Shaping a minibinder against a Hymenobacteraceae four-helix bundle protein

The starting design was a three-helix minibinder of 92 residues: MLEVIVIGVLALIAILMAEAIKKDAPPSPEFKKALKEMKELIEQAKEFVKEEKGLSEETKKILIKMLNKAEELFSEVEEKAEEKIEEKKKKK

Its target was a four-helix bundle protein from Hymenobacteraceae, or possibly one domain of it: MNEDLRIEIMERVSNFAFGESLKQWTKEFALRCIRLFRALPKQADAYIFGKQLLRSAISVAANYRAACRARSNAEFVAKIGIALEEADESLFWIERWKNPK

Co-folded model of the target and the binder:
Amino acid sequence: MNEDLRIEIMERVSNFAFGESLKQWTKEFALRCIRLFRALPKQADAYIFGKQLLRSAISVAANYRAACRARSNAEFVAKIGIALEEADESLFWIERWKNPK
Amino acid sequence: MLEVIVIGVLALIAILMAEAIKKDAPPSPEFKKALKEMKELIEQAKEFVKEEKGLSEETKKILIKMLNKAEELFSEVEEKAEEKIEEKKKKK
């Protein structure tokens, strides 16, 4: 058994543990976003932006879990691209409203 | 690779969420508790990144910077909510 093989095995074990921890973290992120959203007042802008951002967070968590099971990075990248586009549009409008110029 | 994208995207969403809710931060203990829960989760993510041997030091620095920004913004939202709680007490 050479040292390169031993190093590769240890790296694979570390990557597996990180991926499992990240699945749990994305789930907790979505759940805590839900609690934060529910604590918001029901009027106006925060409700509108919060709902869309909450949907994006849930979609990322769900699609990450699906990508891990199916081992399909292409579908994950495509669906995350949609979530990134929605987040980028929200950031663009928030900055415009926050800094009107 | 996939994990870097996930952490980066969720950190960005957290940044956007904090910006979106700051102006409307309610003066409620429930909202303050929810903010603290989000900040704890962000700190947990920073620990994941710091301890992960499969990430380069440059990647770790980028992810930590994004997570720190999200935490900073949630702290600003918390300050806004606390100001409104204090105003509510003065009007009692």
């Amino acid at each position: 058994m050479n040292e390169d093989l031993r190093i590769e095995i240890m790296e694979r074990v570390s990557n597996f543990a990180f991926g499992e921890s990240l699945k749990q973290w994305t789930k907790e992120f979505a759940l805590r976003c839900i609690r934060l959203f529910r604590a918001l007042p029901k009027q106006a802008d925060a409700y509108i932006f919060g709902k869309q951002l909450l949907r994006s967070a849930i979609s990322v968590a769900a699609n990450y879990r699906a990508a891990c099971r199916a081992r399909s990075n292409a579908e994950f990248v495509a669906k995350i691209g949609i979530a990134l586009e929605e987040a980028d549009e929200s950031l663009f409008w928030i900055e415009r409203w926050k800094n009107p110029k | 690779m996939l994990e870097v994208i996930v952490i980066g995207v969720l950190a960005l969403i957290a940044i956007l969420m904090a910006e979106a809710i700051k102006k409307d931060a309610p003066p409620s203990p429930e909202f303050k508790k929810a903010l603290k829960e989000m900040k704890e989760l962000i700190e947990q993510a920073k620990e994941f990144v710091k301890e992960e041997k499969g990430l380069s030091e440059e990647t770790k620095k980028i992810l930590i910077k994004m997570l720190n920004k999200a935490e900073e913004l949630f702290s600003e939202v918390e300050e806004k909510a606390e100001e409104k709680i204090e105003e509510k007490k003065k009007k009692k």

The binder's first helix lay along a largely hydrophobic surface, running from target Y64 and F76 past F29 to L53 and L91. The following loop reached target P41 and A46, and the second helix ran back over target L36, R32, W25 and F18. The third helix contributed only F74, against target L36.

All structures and outcomes here were computed predictions, judged at the interface, and none was measured. Each design added substitutions to the parent sequence, meaning the best binder sequence up to that point.

1. D24→V, E37→I, E52→D and L55→A gave a poorer predicted binder, with no reliable placement on the target. Binder D24 had hydrogen-bonded to the backbone of target A46, and binder E37 had formed a salt bridge with target R35. Hydrophobic side chains can do neither, which may explain the decline.

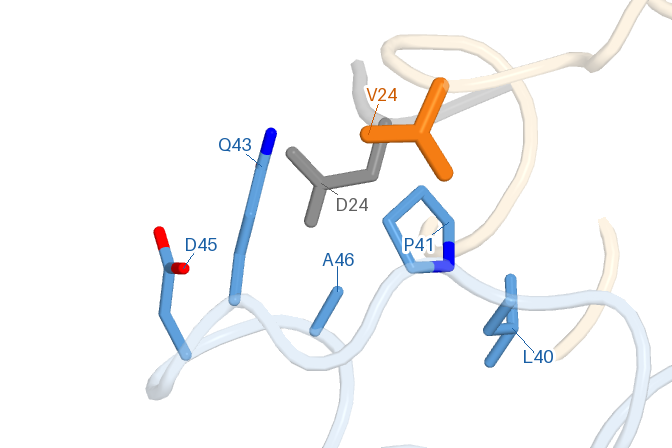
D24→V near target P41, D45 and A46, with the old side chain gray, the new one orange and target residues blue. In every panel, a dashed line is a polar contact in that particular model; only those that persist from model to model count as bonds in the text.

2. With L16→W, M38→Y and G54→Y, the design was predicted to bind worse. The tryptophan added target L84 and D88 to the leucine's contacts, and binder Y38 reached target L36, while binder F74 lost it. Binder Y54 only grazed target N15. The larger rings touched more, but perhaps fitted less comfortably.

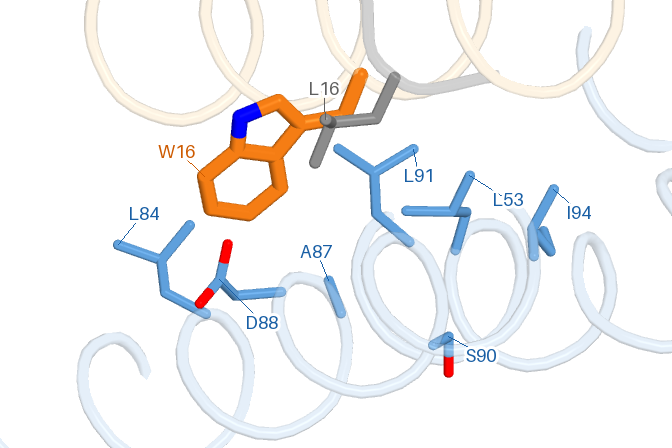
L16→W among target L53, L84, A87, D88 and L91.

3. E3→Y, I13→D and L35→A left predicted binding about the same, and the parent sequence stayed. The tyrosine gained target G19 and Y64, the aspartate traded hydrophobic packing for a hydrogen bond to target S56, and the alanine nearly let go of target L36. Gains and losses may have cancelled.

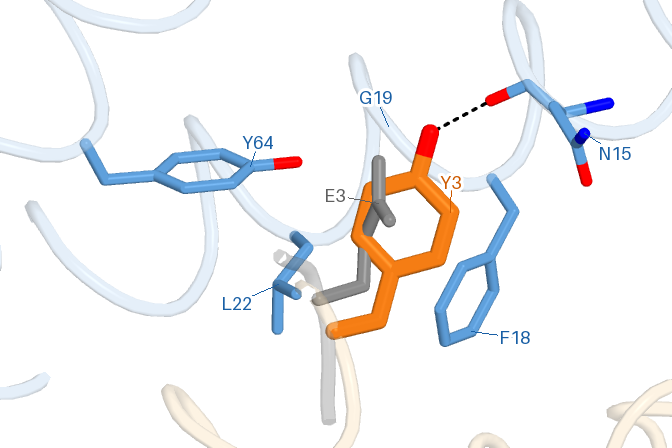
E3→Y beside target F18, G19, L22 and Y64.

4. F31→D, E37→A and E52→D made the design far less likely to bind, by the model, and its position became uncertain. Binder F31 had rested on target L36, A39 and L40, a nonpolar patch ill suited to a charge. The bridge to target R35 was also removed, so either change could have contributed.

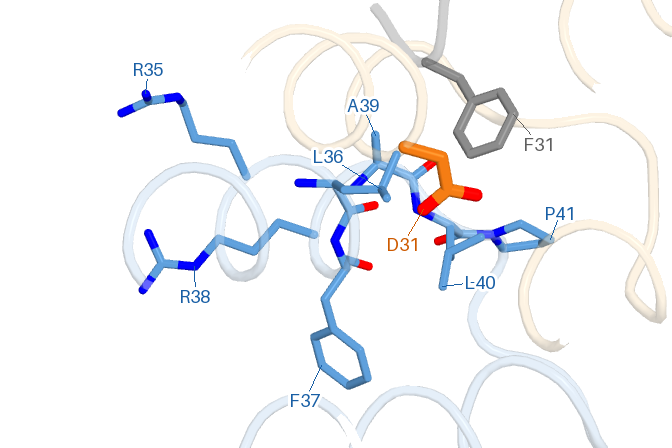
F31→D, overlaid on the earlier design's pose, near target L36, A39 and L40.

5. The design carrying V9→W, I13→W, E19→W and F48→T was a much poorer predicted binder and had no dependable pose. Binder V9 had sat against target I80 and L84, and binder I13 against target F29, S56 and A57. Tryptophans plausibly overfilled these spaces, though the salt bridge from binder E19 to target K98 was removed too.

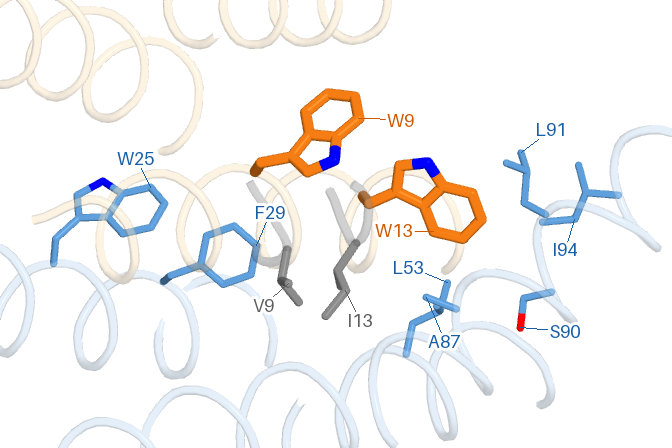
I13→W and V9→W, overlaid on the earlier design's pose, with target W25, F29, L53 and A87.

6. Together, E3→W, M17→F and M38→L were expected to hurt, and the model could not place the binder with confidence. Both methionines had lain against target C33. A rigid ring or a branched chain may follow that surface less easily than flexible methionine.

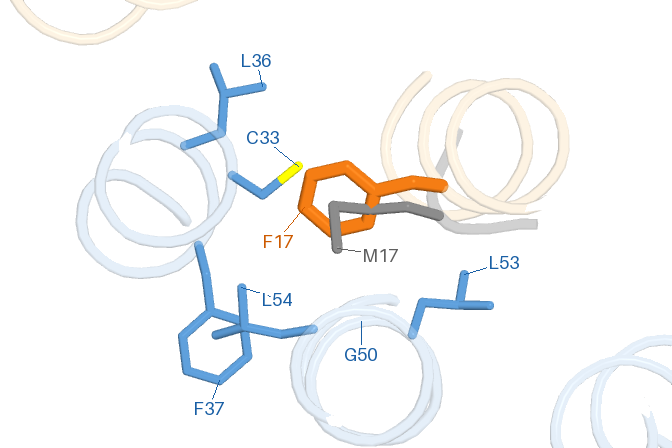
M17→F near target C33, L36, F37 and L53.

7. After E3→D, F31→S, A34→V and E40→K, the design was predicted to bind far worse, with no settled pose. Serine could hardly replace the ring against target L36 and L40, and lysine brought a positive charge near target R32. Both were plausible costs, though neither was isolated.

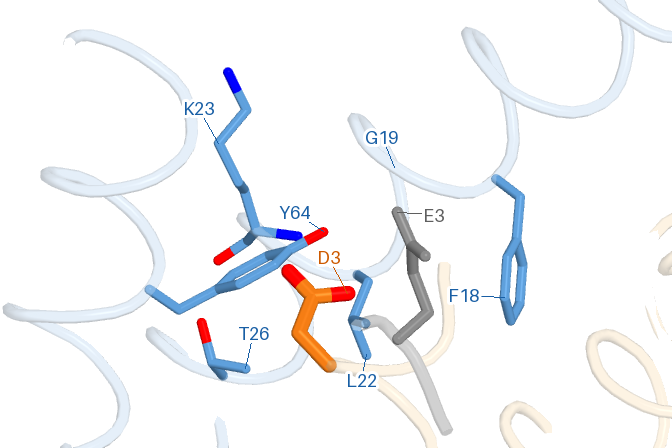
E3→D, overlaid on the earlier design's pose, near target F18, L22 and Y64.

8. V9→M, A45→S and F74→M gave a far poorer predicted binder that could not be reliably positioned. Binder V9 had touched target I80 and L84, and binder A45 target W25. Both side chains grew, which suggested crowding, while binder position 74 lost the ring that had met target L36.

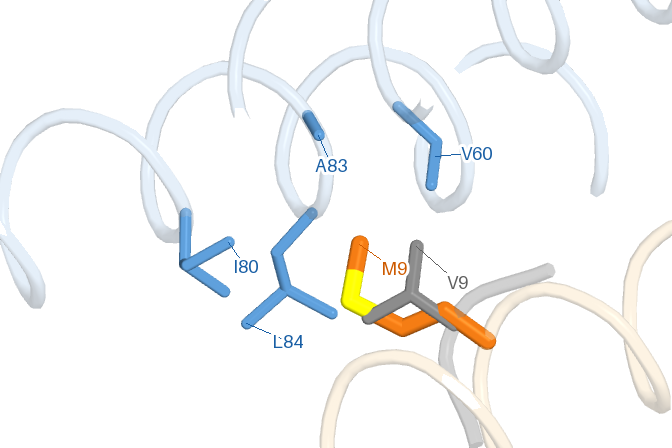
V9→M beside target V60, I80 and L84.

9. V6→A, E30→K, F48→L and E52→S were expected to help, and this design became the parent sequence. Binder A6 kept target Y64 but released L22 and F76, and binder L48 kept target S21 and W25 but released F18. Binder K30 settled against target A39, while binder E3 gained target Y64. Smaller side chains may have let the helices seat better.

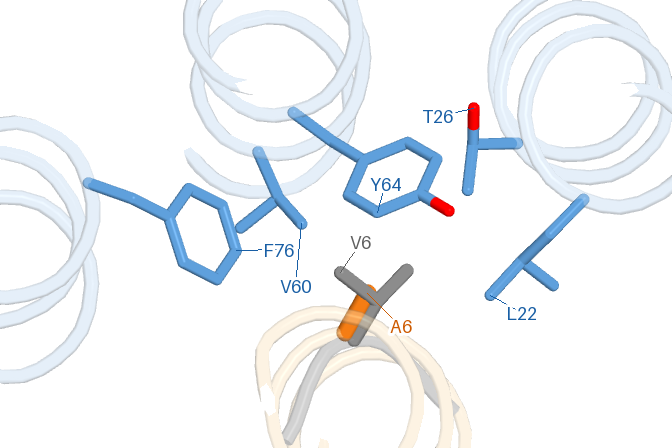
V6→A among target L22, V60, Y64 and F76.

10. By the model, E19→Q, D24→P and K30→E left the design much less likely to bind, and its placement was doubtful. Binder D24 had hydrogen-bonded to the backbone of target D45 and A46, which proline's side chain cannot do. Glutamine also gave up the salt bridge to target K98, so the cause was not isolated.

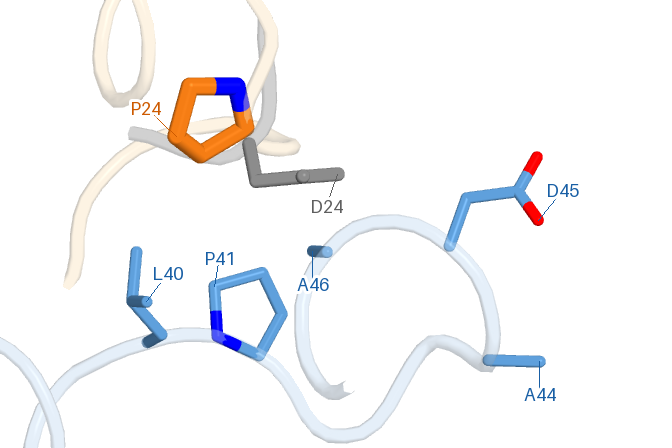
D24→P near target P41, A44, D45 and A46.

11. L2→I, V9→A, A20→L and A45→G produced a better predicted binder and were carried forward. Binder A20 had touched only target I94, whereas leucine also reached target F37, A46 and L53. Binder A9 gained target V60, G45 eased away from target W25, and I2 kept the leucine's partners. Filling a hydrophobic gap while trimming tight spots was a plausible explanation.

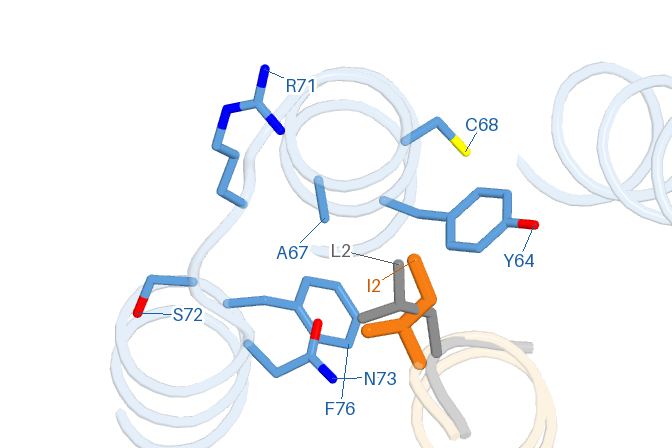
L2→I beside target Y64, A67, N73 and F76.

12. With L20→N, F31→M, E37→K and L41→V, the design was predicted to bind far worse and lost its well-defined pose. Asparagine put a polar group where leucine had met target F37 and L53, and lysine offered a like charge to target R35. Either could have mattered, as could thinner packing at binder positions 31 and 41.

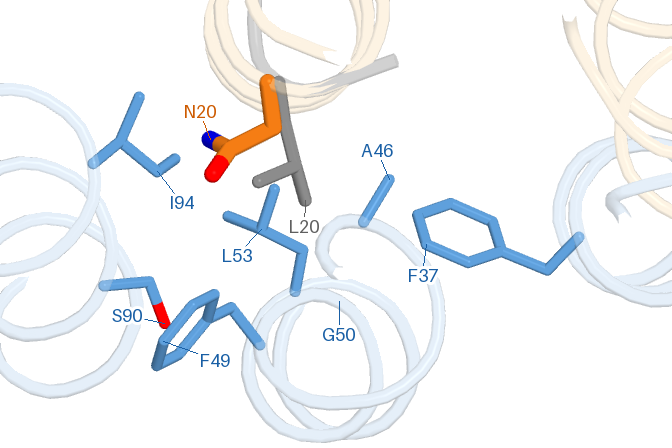
L20→N, overlaid on the earlier design's pose, among target F37, A46, L53 and I94.

13. I5→T, L12→R and L41→I made the design more likely to bind, by the model, and it became the parent sequence. Binder L12 had only brushed target L84, but arginine lay against it and formed a salt bridge with target D88. The other substitutions kept their partners, and binder E3 gained a hydrogen bond to target Y64. The new polar contacts may have supplied the gain.

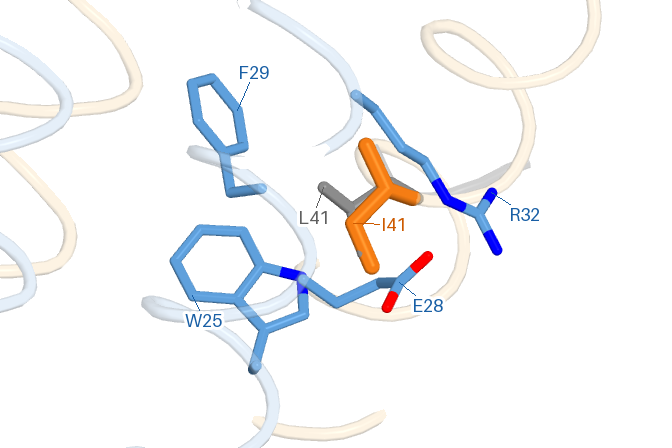
L41→I against target W25, E28, F29 and R32.

14. L55→M, F74→W and V77→I were expected to make little difference and were not kept. Binder M55 still met target F18, W74 still met target L36, and position 77 stayed off the interface. Binder L35 and M38 lost target L36, apparently at little net cost.

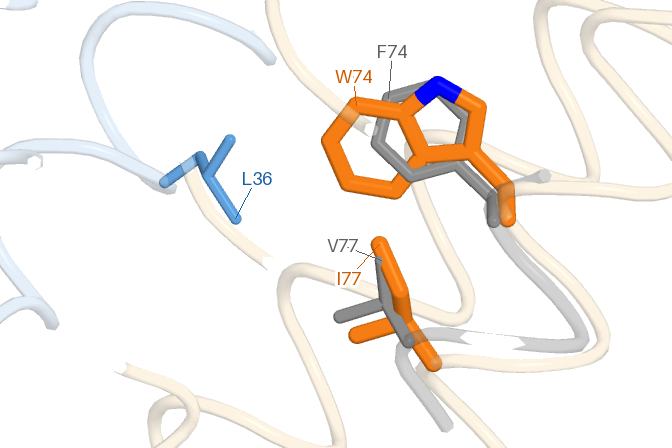
F74→W and V77→I, shown with target L36.

15. The design with I2→Q, E3→Y and L48→V was a poorer predicted binder. Binder I2 had nestled among target Y64, A67, C68, N73 and F76, and glutamine kept only F76. Binder Y3 lost the hydrogen bond to target Y64, and V48 shifted from target W25 to F18. Since E3→Y had appeared in design 3 without net harm, the lost packing was the likelier cause.

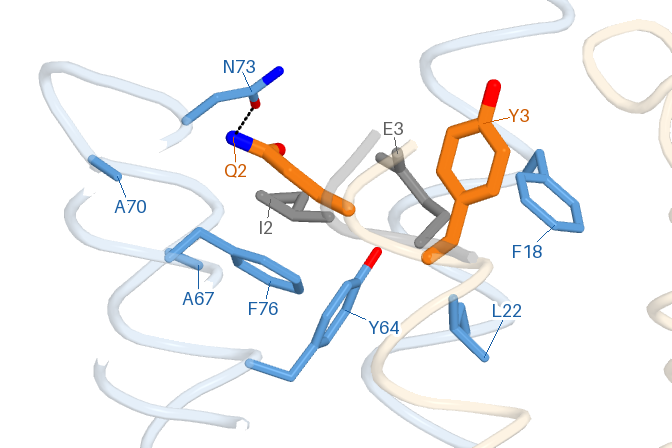
I2→Q and E3→Y near target F18, L22, Y64 and F76.

16. M17→Q, L35→A and K92→Q gave about as good a predicted binder, so the parent sequence remained. Binder Q17 kept target L53 but lost C33 and F37, A35 scarcely reached target L36, and position 92 lay away from the target. The contacts did not explain why these losses were tolerated.

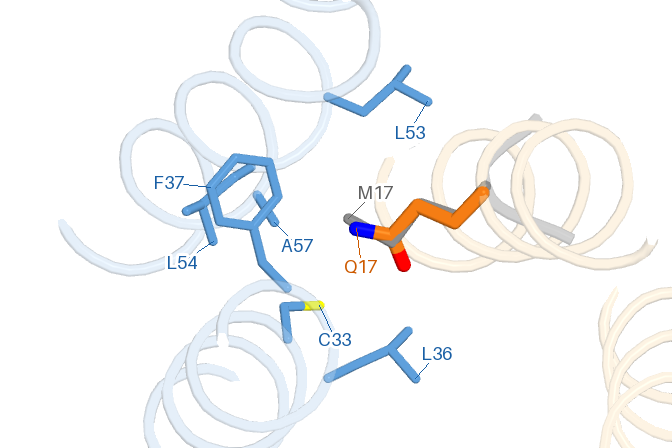
M17→Q near target C33, F37 and L53.

17. I2→M, A6→V, I7→Y and L10→V were expected to hurt and were dropped. Binder V10 lost target T26, A57 and V60, and M2 lost target C68. Binder V6 gained target L22 and Y7 gained target W25, but binder E3 came away from target Y64. Added bulk beside a shortened central side chain may have unseated the first helix.

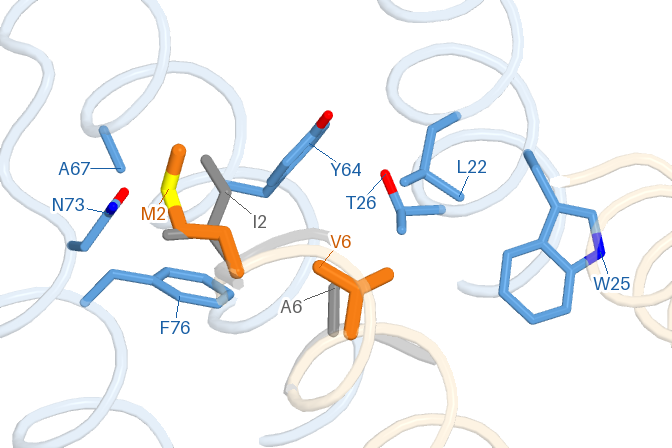
I2→M and A6→V beside target L22, Y64, A67 and F76.

Design 13 was the best overall, combining the substitutions of designs 9, 11 and 13. It was predicted to bind far better than the start, with a confidently modelled interface. Its sequence was: MIEVTAIGALARIAILMAELIKKDAPPSPKFKKALKEMKEIIEQGKELVKESKGLSEETKKILIKMLNKAEELFSEVEEKAEEKIEEKKKKK

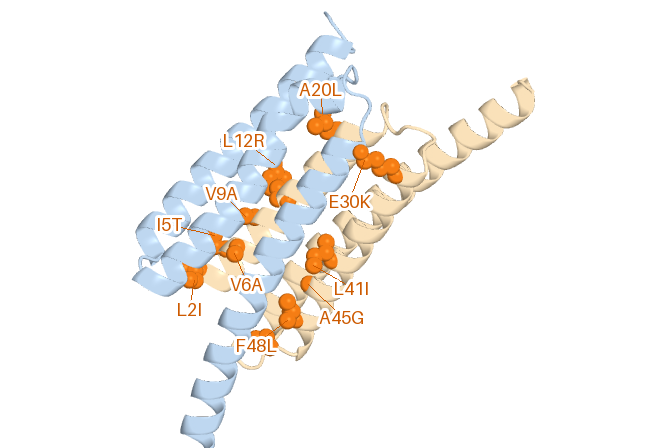
The final complex, with the target pale blue, the binder pale orange and side chains that differ from the start as orange spheres.

Because substitutions always came in groups, the lessons for single positions remained inferences. Along the binder's first helix, the predictions favored aliphatic side chains of the right size: isoleucine at 2 by target Y64 and F76, leucine at 10 by target F29 and V60, and leucine at 20 by target L53 and I94, with small alanines at 6 and 9. On the second helix they favored F31 over target L36 and L40, M38 by target C33, and I41 and L48 against target W25, with glycine at 45.

Around this core, the predictions favored polar binder residues with matching partners: E3 with target Y64, R12 with target D88, D24 with the backbone of target D45 and A46, and E37 with target R35. They disfavored designs that enlarged binder positions 9 or 45, put large rings at 13, 16, 17 or 38, or replaced D24, F31 or E37.